The binder covers a surface built mostly from strands, where hydrophobic side chains lie among charged ones, with a stretch of helix and some loop residues alongside. The surface belongs to a DUF91 domain-containing protein from a Candidatus Woesearchaeota archaeon, and the binder is a nanobody. Every structure here is modelled, and every effect on binding is predicted from those models rather than measured.

Target: MYVEELSSIIEDEYDFVLRNIPIYSKRNRLVGEIDLMGIKDDKIDVYEVKCSHRIVKAQKQLKKIKKYYKDKVRNTFFFCGESGALLSV

Starting nanobody: QVKLQESGGGLVQPGGSLRLSCASSVPIFSEYLMGWYRQAPGKQRELVAGIDFDGIINYADSVKGRFTISRDDAKNTVFLQMNSLTTEDTAVYYCNAYSVLSGSGPQYWGQGTQVTVSS

Predicted starting complex, target first:
Amino acid sequence: MYVEELSSIIEDEYDFVLRNIPIYSKRNRLVGEIDLMGIKDDKIDVYEVKCSHRIVKAQKQLKKIKKYYKDKVRNTFFFCGESGALLSV
Amino acid sequence: QVKLQESGGGLVQPGGSLRLSCASSVPIFSEYLMGWYRQAPGKQRELVAGIDFDGIINYADSVKGRFTISRDDAKNTVFLQMNSLTTEDTAVYYCNAYSVLSGSGPQYWGQGTQVTVSS
Repeated sequence: MYVEELSSIIEDEYDFVLRNIPIYSKRNRLVGEIDLMGIKDDKIDVYEVKCSHRIVKAQKQLKKIKKYYKDKVRNTFFFCGESGALLSV
Repeated sequence: QVKLQESGGGLVQPGGSLRLSCASSVPIFSEYLMGWYRQAPGKQRELVAGIDFDGIINYADSVKGRFTISRDDAKNTVFLQMNSLTTEDTAVYYCNAYSVLSGSGPQYWGQGTQVTVSS
């Protein structure tokens, strides 16, 4: 629900907007999931979506994503579904 | 290694149609975002049409209703049907395959095919 709402808000800024993207370790173990990813200019923006304002938990998840994608990550954001707040983190 | 080969470009009059093809040397549709991009002289390369690995399609606003992206999974080929062409569509058209799921995964570009719309 909130992921679909956010996707419609940001979709015009990107070449692709992808949802629920799994991340696997080198040993092919599921280590995380990206809620929303925007792709443009050979870079990605990553959005973590929570119902409430759980920014610390979102930041931990975004650190994993940054390690996985390294220099391909341009921006990381947190979206709070209840308030509609979108924060660069 | 993914190799992409575009074909179908050429010279066409305004109002005309062209169909571009992008053939891949390997199966691509389960792992790659496929896109048609174009670059006109003096302009930045822009997405024209994209199809993700779930088959969801997006178009640039400037081509909606005129262009159609499609794929043939058995032939590992992506197509771009271009109708109602205008001089604004003149550009080199590139096919792109992007493996975003594998982190530092590769992005592959075709060599490009010239489309020229001129009266």

Numbering is sequential along each chain, not by an antibody scheme. The starting design is the current lead until a variant improves on it.

The first trial is N58→Y in CDR2, where the asparagine hydrogen-bonds to the backbone of target D15. Against the current lead, the predicted advantage goes to the lead. The tyrosine packs on target F16, as does binder L47, but this apparently does not repay the lost hydrogen bond.

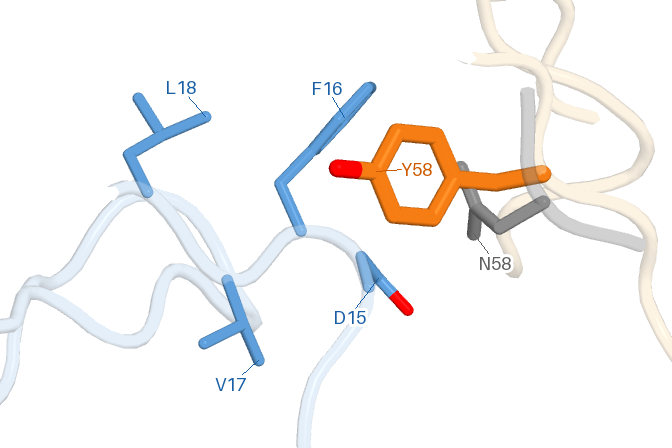
N58→Y beside target D15, F16, V17 and L18, with the old side chain gray, the new one orange and target residues blue. Each close-up shows one of several predicted models, with close polar atoms joined by dashes; the text follows the consensus of the predictions, so the two can differ.

Next comes L33→A in CDR1, where the leucine rests on target F16 and L18. It hurts predicted binding badly. No reliable pose emerges, suggesting that a methyl group is too little to cover this hydrophobic pair.

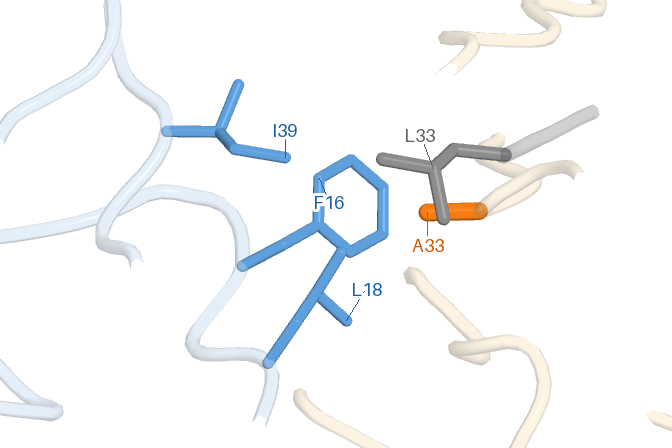
L33→A with target F16, L18 and I39.

D52→M and L101→Y come together. Binder D52 lies against target L18, while L101 in CDR3 touches target I21 and makes a backbone hydrogen bond to Y68. In short, binding is likely worse. M52 still meets L18, and Y101 spreads over I21, P22 and Y24 but loses the hydrogen bond. Despite gains elsewhere, binder F53 leaves target L18 and I21, and binder V100 leaves I39. These losses may explain the result, though neither substitution can be singled out.

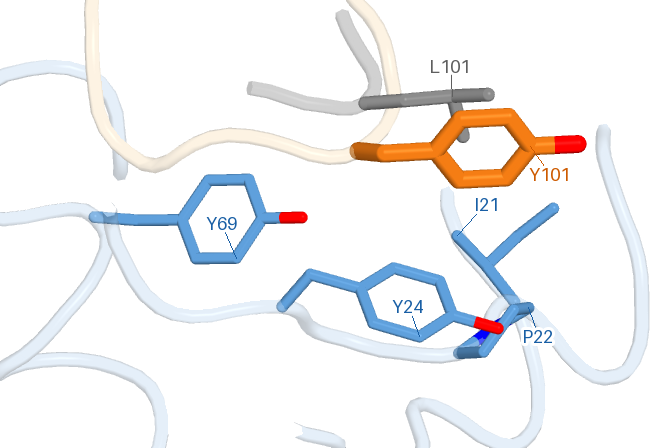
L101→Y with target I21, P22, Y24 and Y69.

G105→L adds a side chain in CDR3 where glycine only grazes target K72. The change increases predicted affinity and is carried forward. The leucine packs against target I44, Y69 and K72, probably covering a greasy patch that glycine leaves open. Binder V100 also gains target L18 and I21, while L101 gives up I21.

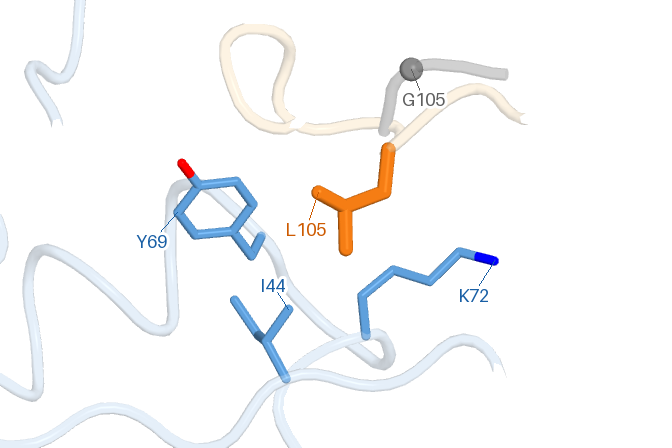
G105→L with target I44, Y69 and K72.

I51→V trims a CDR2 residue that hardly reaches target F16. It leaves the predicted hold about as it was, and the lead stands. Valine is just as peripheral, so the missing methyl group seems to matter little.

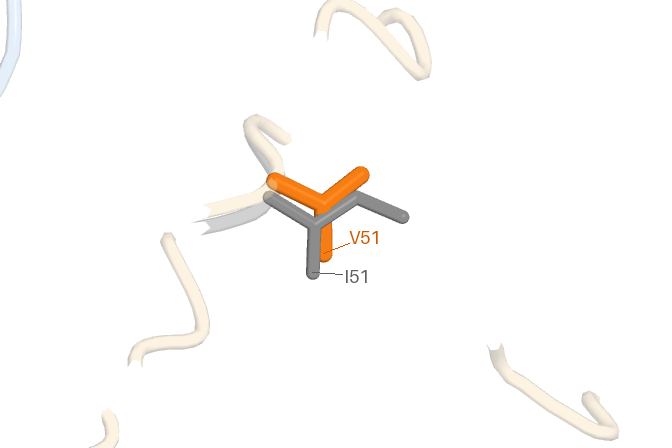
I51→V, with no target residue near enough to draw.

The next trial pairs S104→G, at a serine that brushes target K72, with L105→F, at the leucine on I44, Y69 and K72. The computed comparison favors the current lead. G104 stays marginal and F105 keeps the same partners, but binder V100 loses target L18 and I21, and L101 loses its backbone bond to Y68. A looser glycine or a bulkier ring could be shifting the loop.

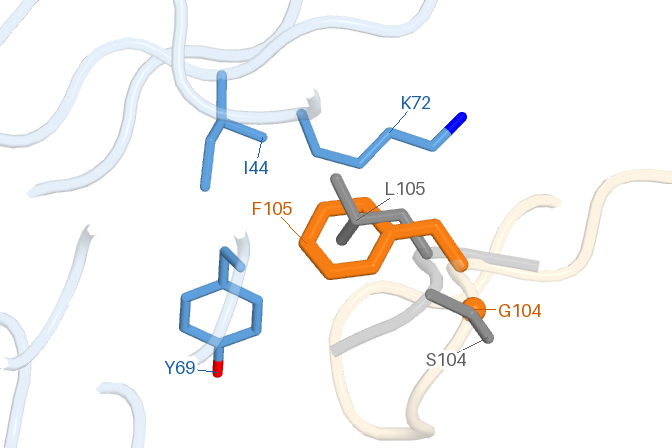
L105→F and S104→G with target I44, Y69 and K72.

Consider D54→R with L101→F. Binder D54 in CDR2 has no stable contact, while L101 now touches target P22 and bonds to Y68 through its backbone. The pair helps predicted binding, and both substitutions enter the lead. R54 hydrogen-bonds to the backbone of target R19 and N20. F101 keeps the Y68 bond but drops P22, while binder F53 loses L18 and V100 loses I21. Arginine's reach and hydrogen-bond donors offer a plausible explanation, but it is not tested alone.

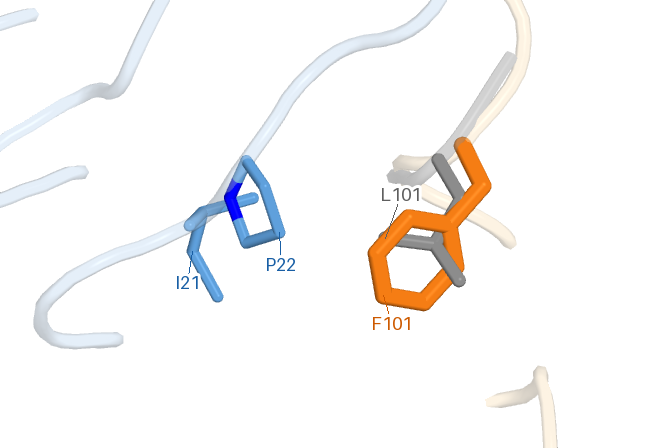
L101→F with target I21 and P22.

L33→K and G103→D put charges at the leucine on target F16 and L18 and at a CDR3 glycine skimming Y68, Y69 and K72. The likely result is much worse binding. The nanobody adopts a different pose in which neither new residue holds a contact. Burying lysine against hydrophobic residues would be costly, although the aspartate may contribute.

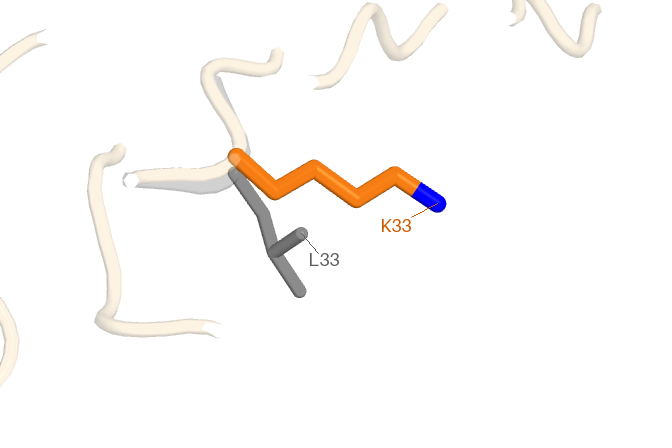
L33→K, with the old binder laid onto the new pose and no target residue near enough to draw.

N58→Y returns with F101→W, at residues that hydrogen-bond to target D15 and Y68 respectively. Together they sharply decrease predicted affinity. W101 keeps its backbone bond and reaches target Y24, but Y58 finds no lasting partner. Binder Y37 also loses a hydrogen bond to D15, and D52 leaves L18. The weakened grip around D15 is a likely cause, with tryptophan's share unresolved.

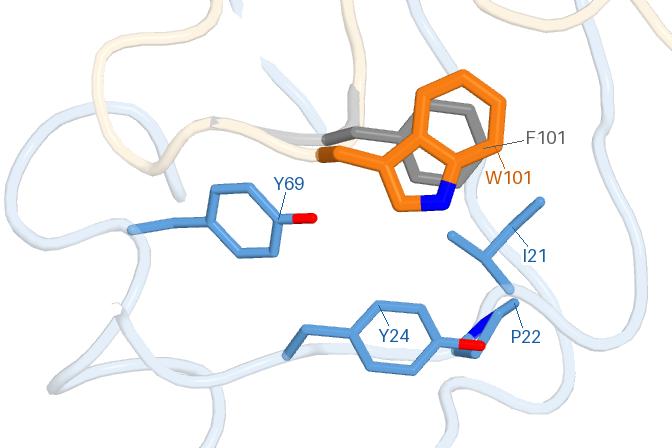
F101→W with target I21, P22, Y24 and Y69.

L33→D with G103→E again alters the leucine on target F16 and L18 and the glycine near Y68, Y69 and K72. The predicted hold becomes far looser, and the model cannot place the binder with confidence. As with alanine and lysine, position 33 is left without a sizeable hydrophobic side chain, which may be enough to explain it.

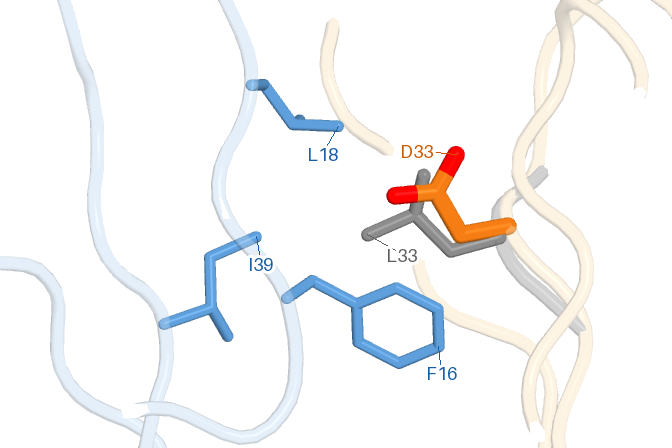
L33→D, with the variant laid onto the earlier pose beside target F16, L18 and I39.

G103→P changes that lightly touching glycine on its own. Against the current lead, the prediction is roughly a tie, so glycine stays. Proline packs on target Y68 to no clear benefit, and the loop appears not to need glycine's flexibility here.

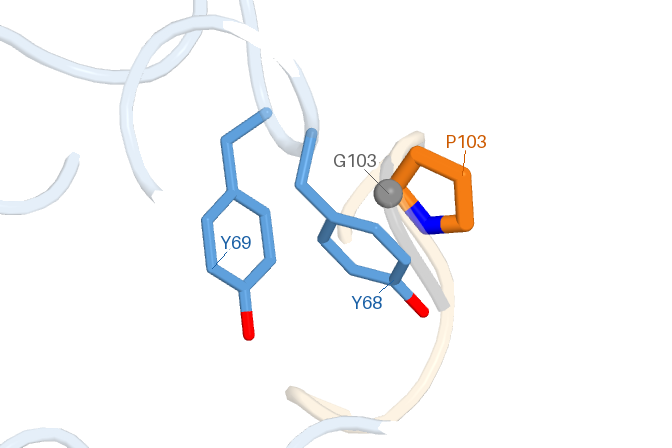
G103→P with target Y68 and Y69.

Now take N58→Y with L105→V, replacing the asparagine bonded to target D15 and the leucine on I44, Y69 and K72. This hurts predicted binding. Y58 packs on F16 and L18, while V105 trades its packing for a backbone bond to K72. Binder Y98 and S99 also gain K72, and V100 regains I21. However, binder L33 and D52 lose L18, and F101 loses its Y68 bond. Valine may be too short, but tyrosine at 58 is already unfavorable alone.

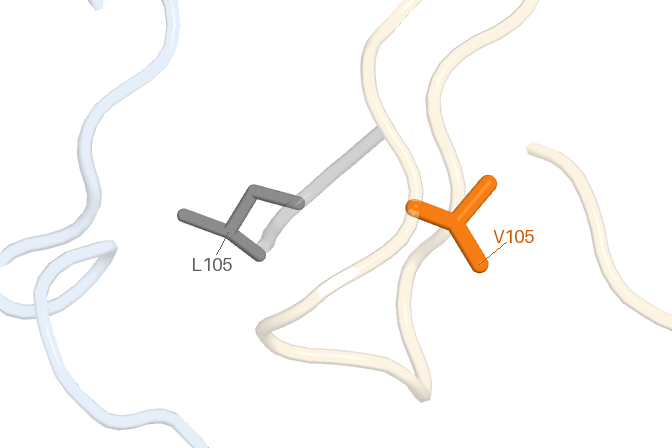
L105→V, with the old binder laid onto the new pose and no target residue near enough to draw.

L33→V shortens the side chain on target F16 and L18 while keeping it hydrophobic. The verdict is likely worse binding. Valine retains both partners and binder F101 gains I21, so the contacts alone do not explain the decline. Perhaps leucine's extra reach gives a closer fit.

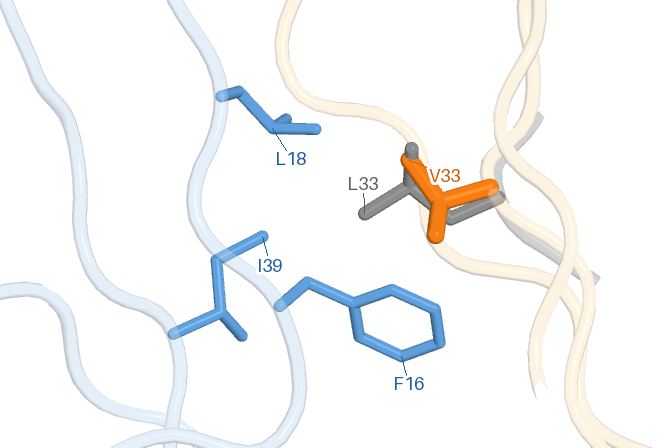
L33→V with target F16, L18 and I39.

Y98→K and Q107→S alter two CDR3 residues, a tyrosine packed on target I39 and a glutamine hydrogen-bonded to D42. The change increases predicted affinity, and both substitutions are kept. K98 only skirts I39 and D42, S107 hardly meets D42, and binder F53 regains L18. The contacts do not clearly account for the gain. A positive charge near D42 might help, but neither substitution is isolated.

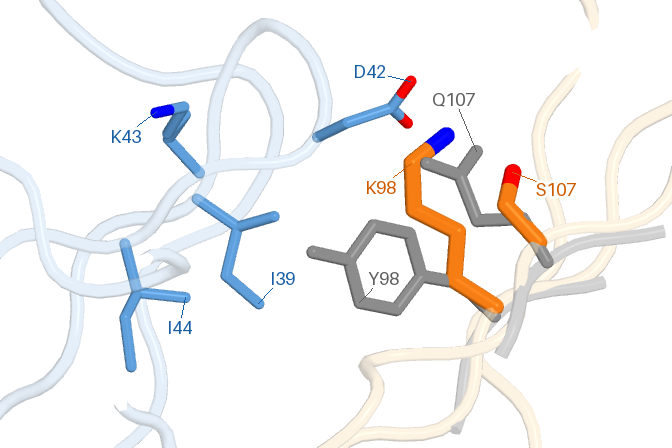
Y98→K and Q107→S with target I39, D42, K43 and I44.

G35→P, at a CDR1 glycine just brushing target F16, accompanies L105→F, at the leucine on I44, Y69 and K72. The predicted hold stays about the same, and neither is adopted. P35 and binder D52 pack on F16, and binder G103 gains a backbone bond to Y68. F105 keeps I44 and K72 but exchanges Y69 for I39, D42 and K43. The ring evidently can fit, though neither pairing that includes it beats the lead.

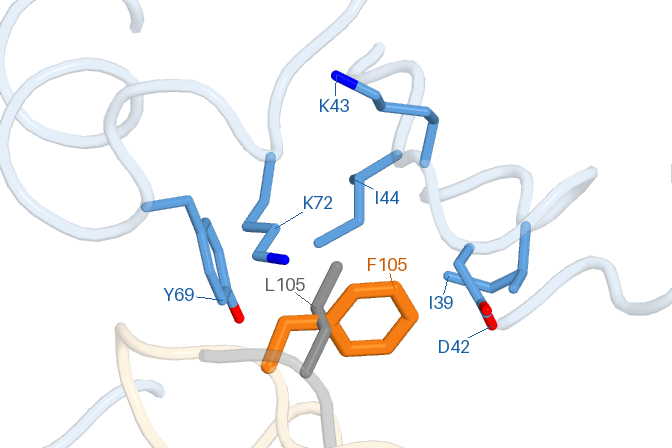
L105→F with target I39, D42, K43, I44, Y69 and K72.

S102→K lengthens a CDR3 residue at the fringe of target Y68 and Y69. The computed comparison with the current lead is about even, so serine remains. Lysine makes equally little contact, probably because this position is largely exposed to solvent.

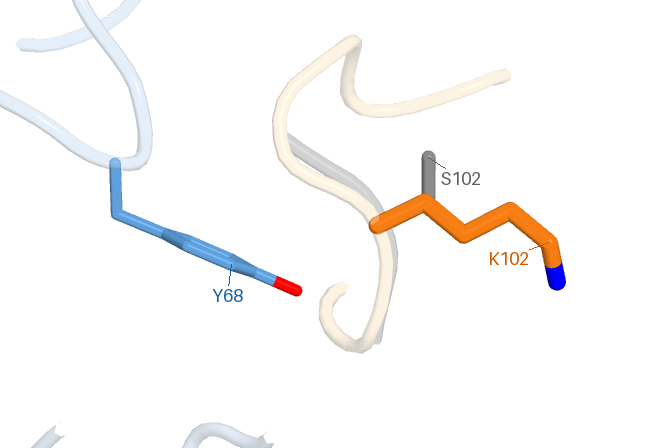
S102→K with target Y68.

The best design overall carries D54→R, Y98→K, L101→F, G105→L and Q107→S. It is predicted to bind far better than the start, with a confidently modelled interface.

Final nanobody: QVKLQESGGGLVQPGGSLRLSCASSVPIFSEYLMGWYRQAPGKQRELVAGIDFRGIINYADSVKGRFTISRDDAKNTVFLQMNSLTTEDTAVYYCNAKSVFSGSLPSYWGQGTQVTVSS

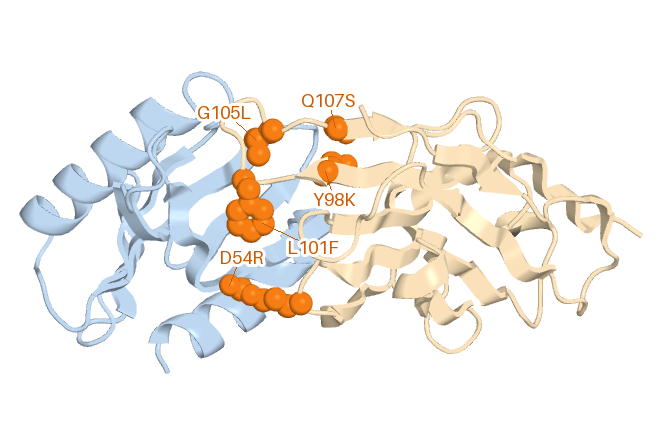
The final complex, with the target pale blue, the binder pale orange and side chains that differ from the start shown as orange spheres.

The predictions favor hydrophobic cover in two places. Target F16 and L18 want leucine at binder position 33, supported by D52 on L18, F53 on L18 and I21, and V100 on L18 and M37. Target I44, Y69 and K72 favor a substantial hydrophobic side chain at binder 105, where leucine gives the only gain traced to a single substitution.

Around these patches, the favored design relies on hydrogen bonds: binder N58 and Y37 to target D15, R54 to the backbone of R19 and N20, and the backbones of V100 and F101 to Y69 and Y68. R54 with F101, and K98 with S107, are supported only as pairs. Binder positions 51, 102 and 103 tolerate valine, lysine and proline respectively, without gain. The predictions argue against a smaller or charged residue at 33 and against tyrosine at 58. They also counsel caution with tyrosine or tryptophan at 101 and valine at 105, which appear only in combinations that fare worse.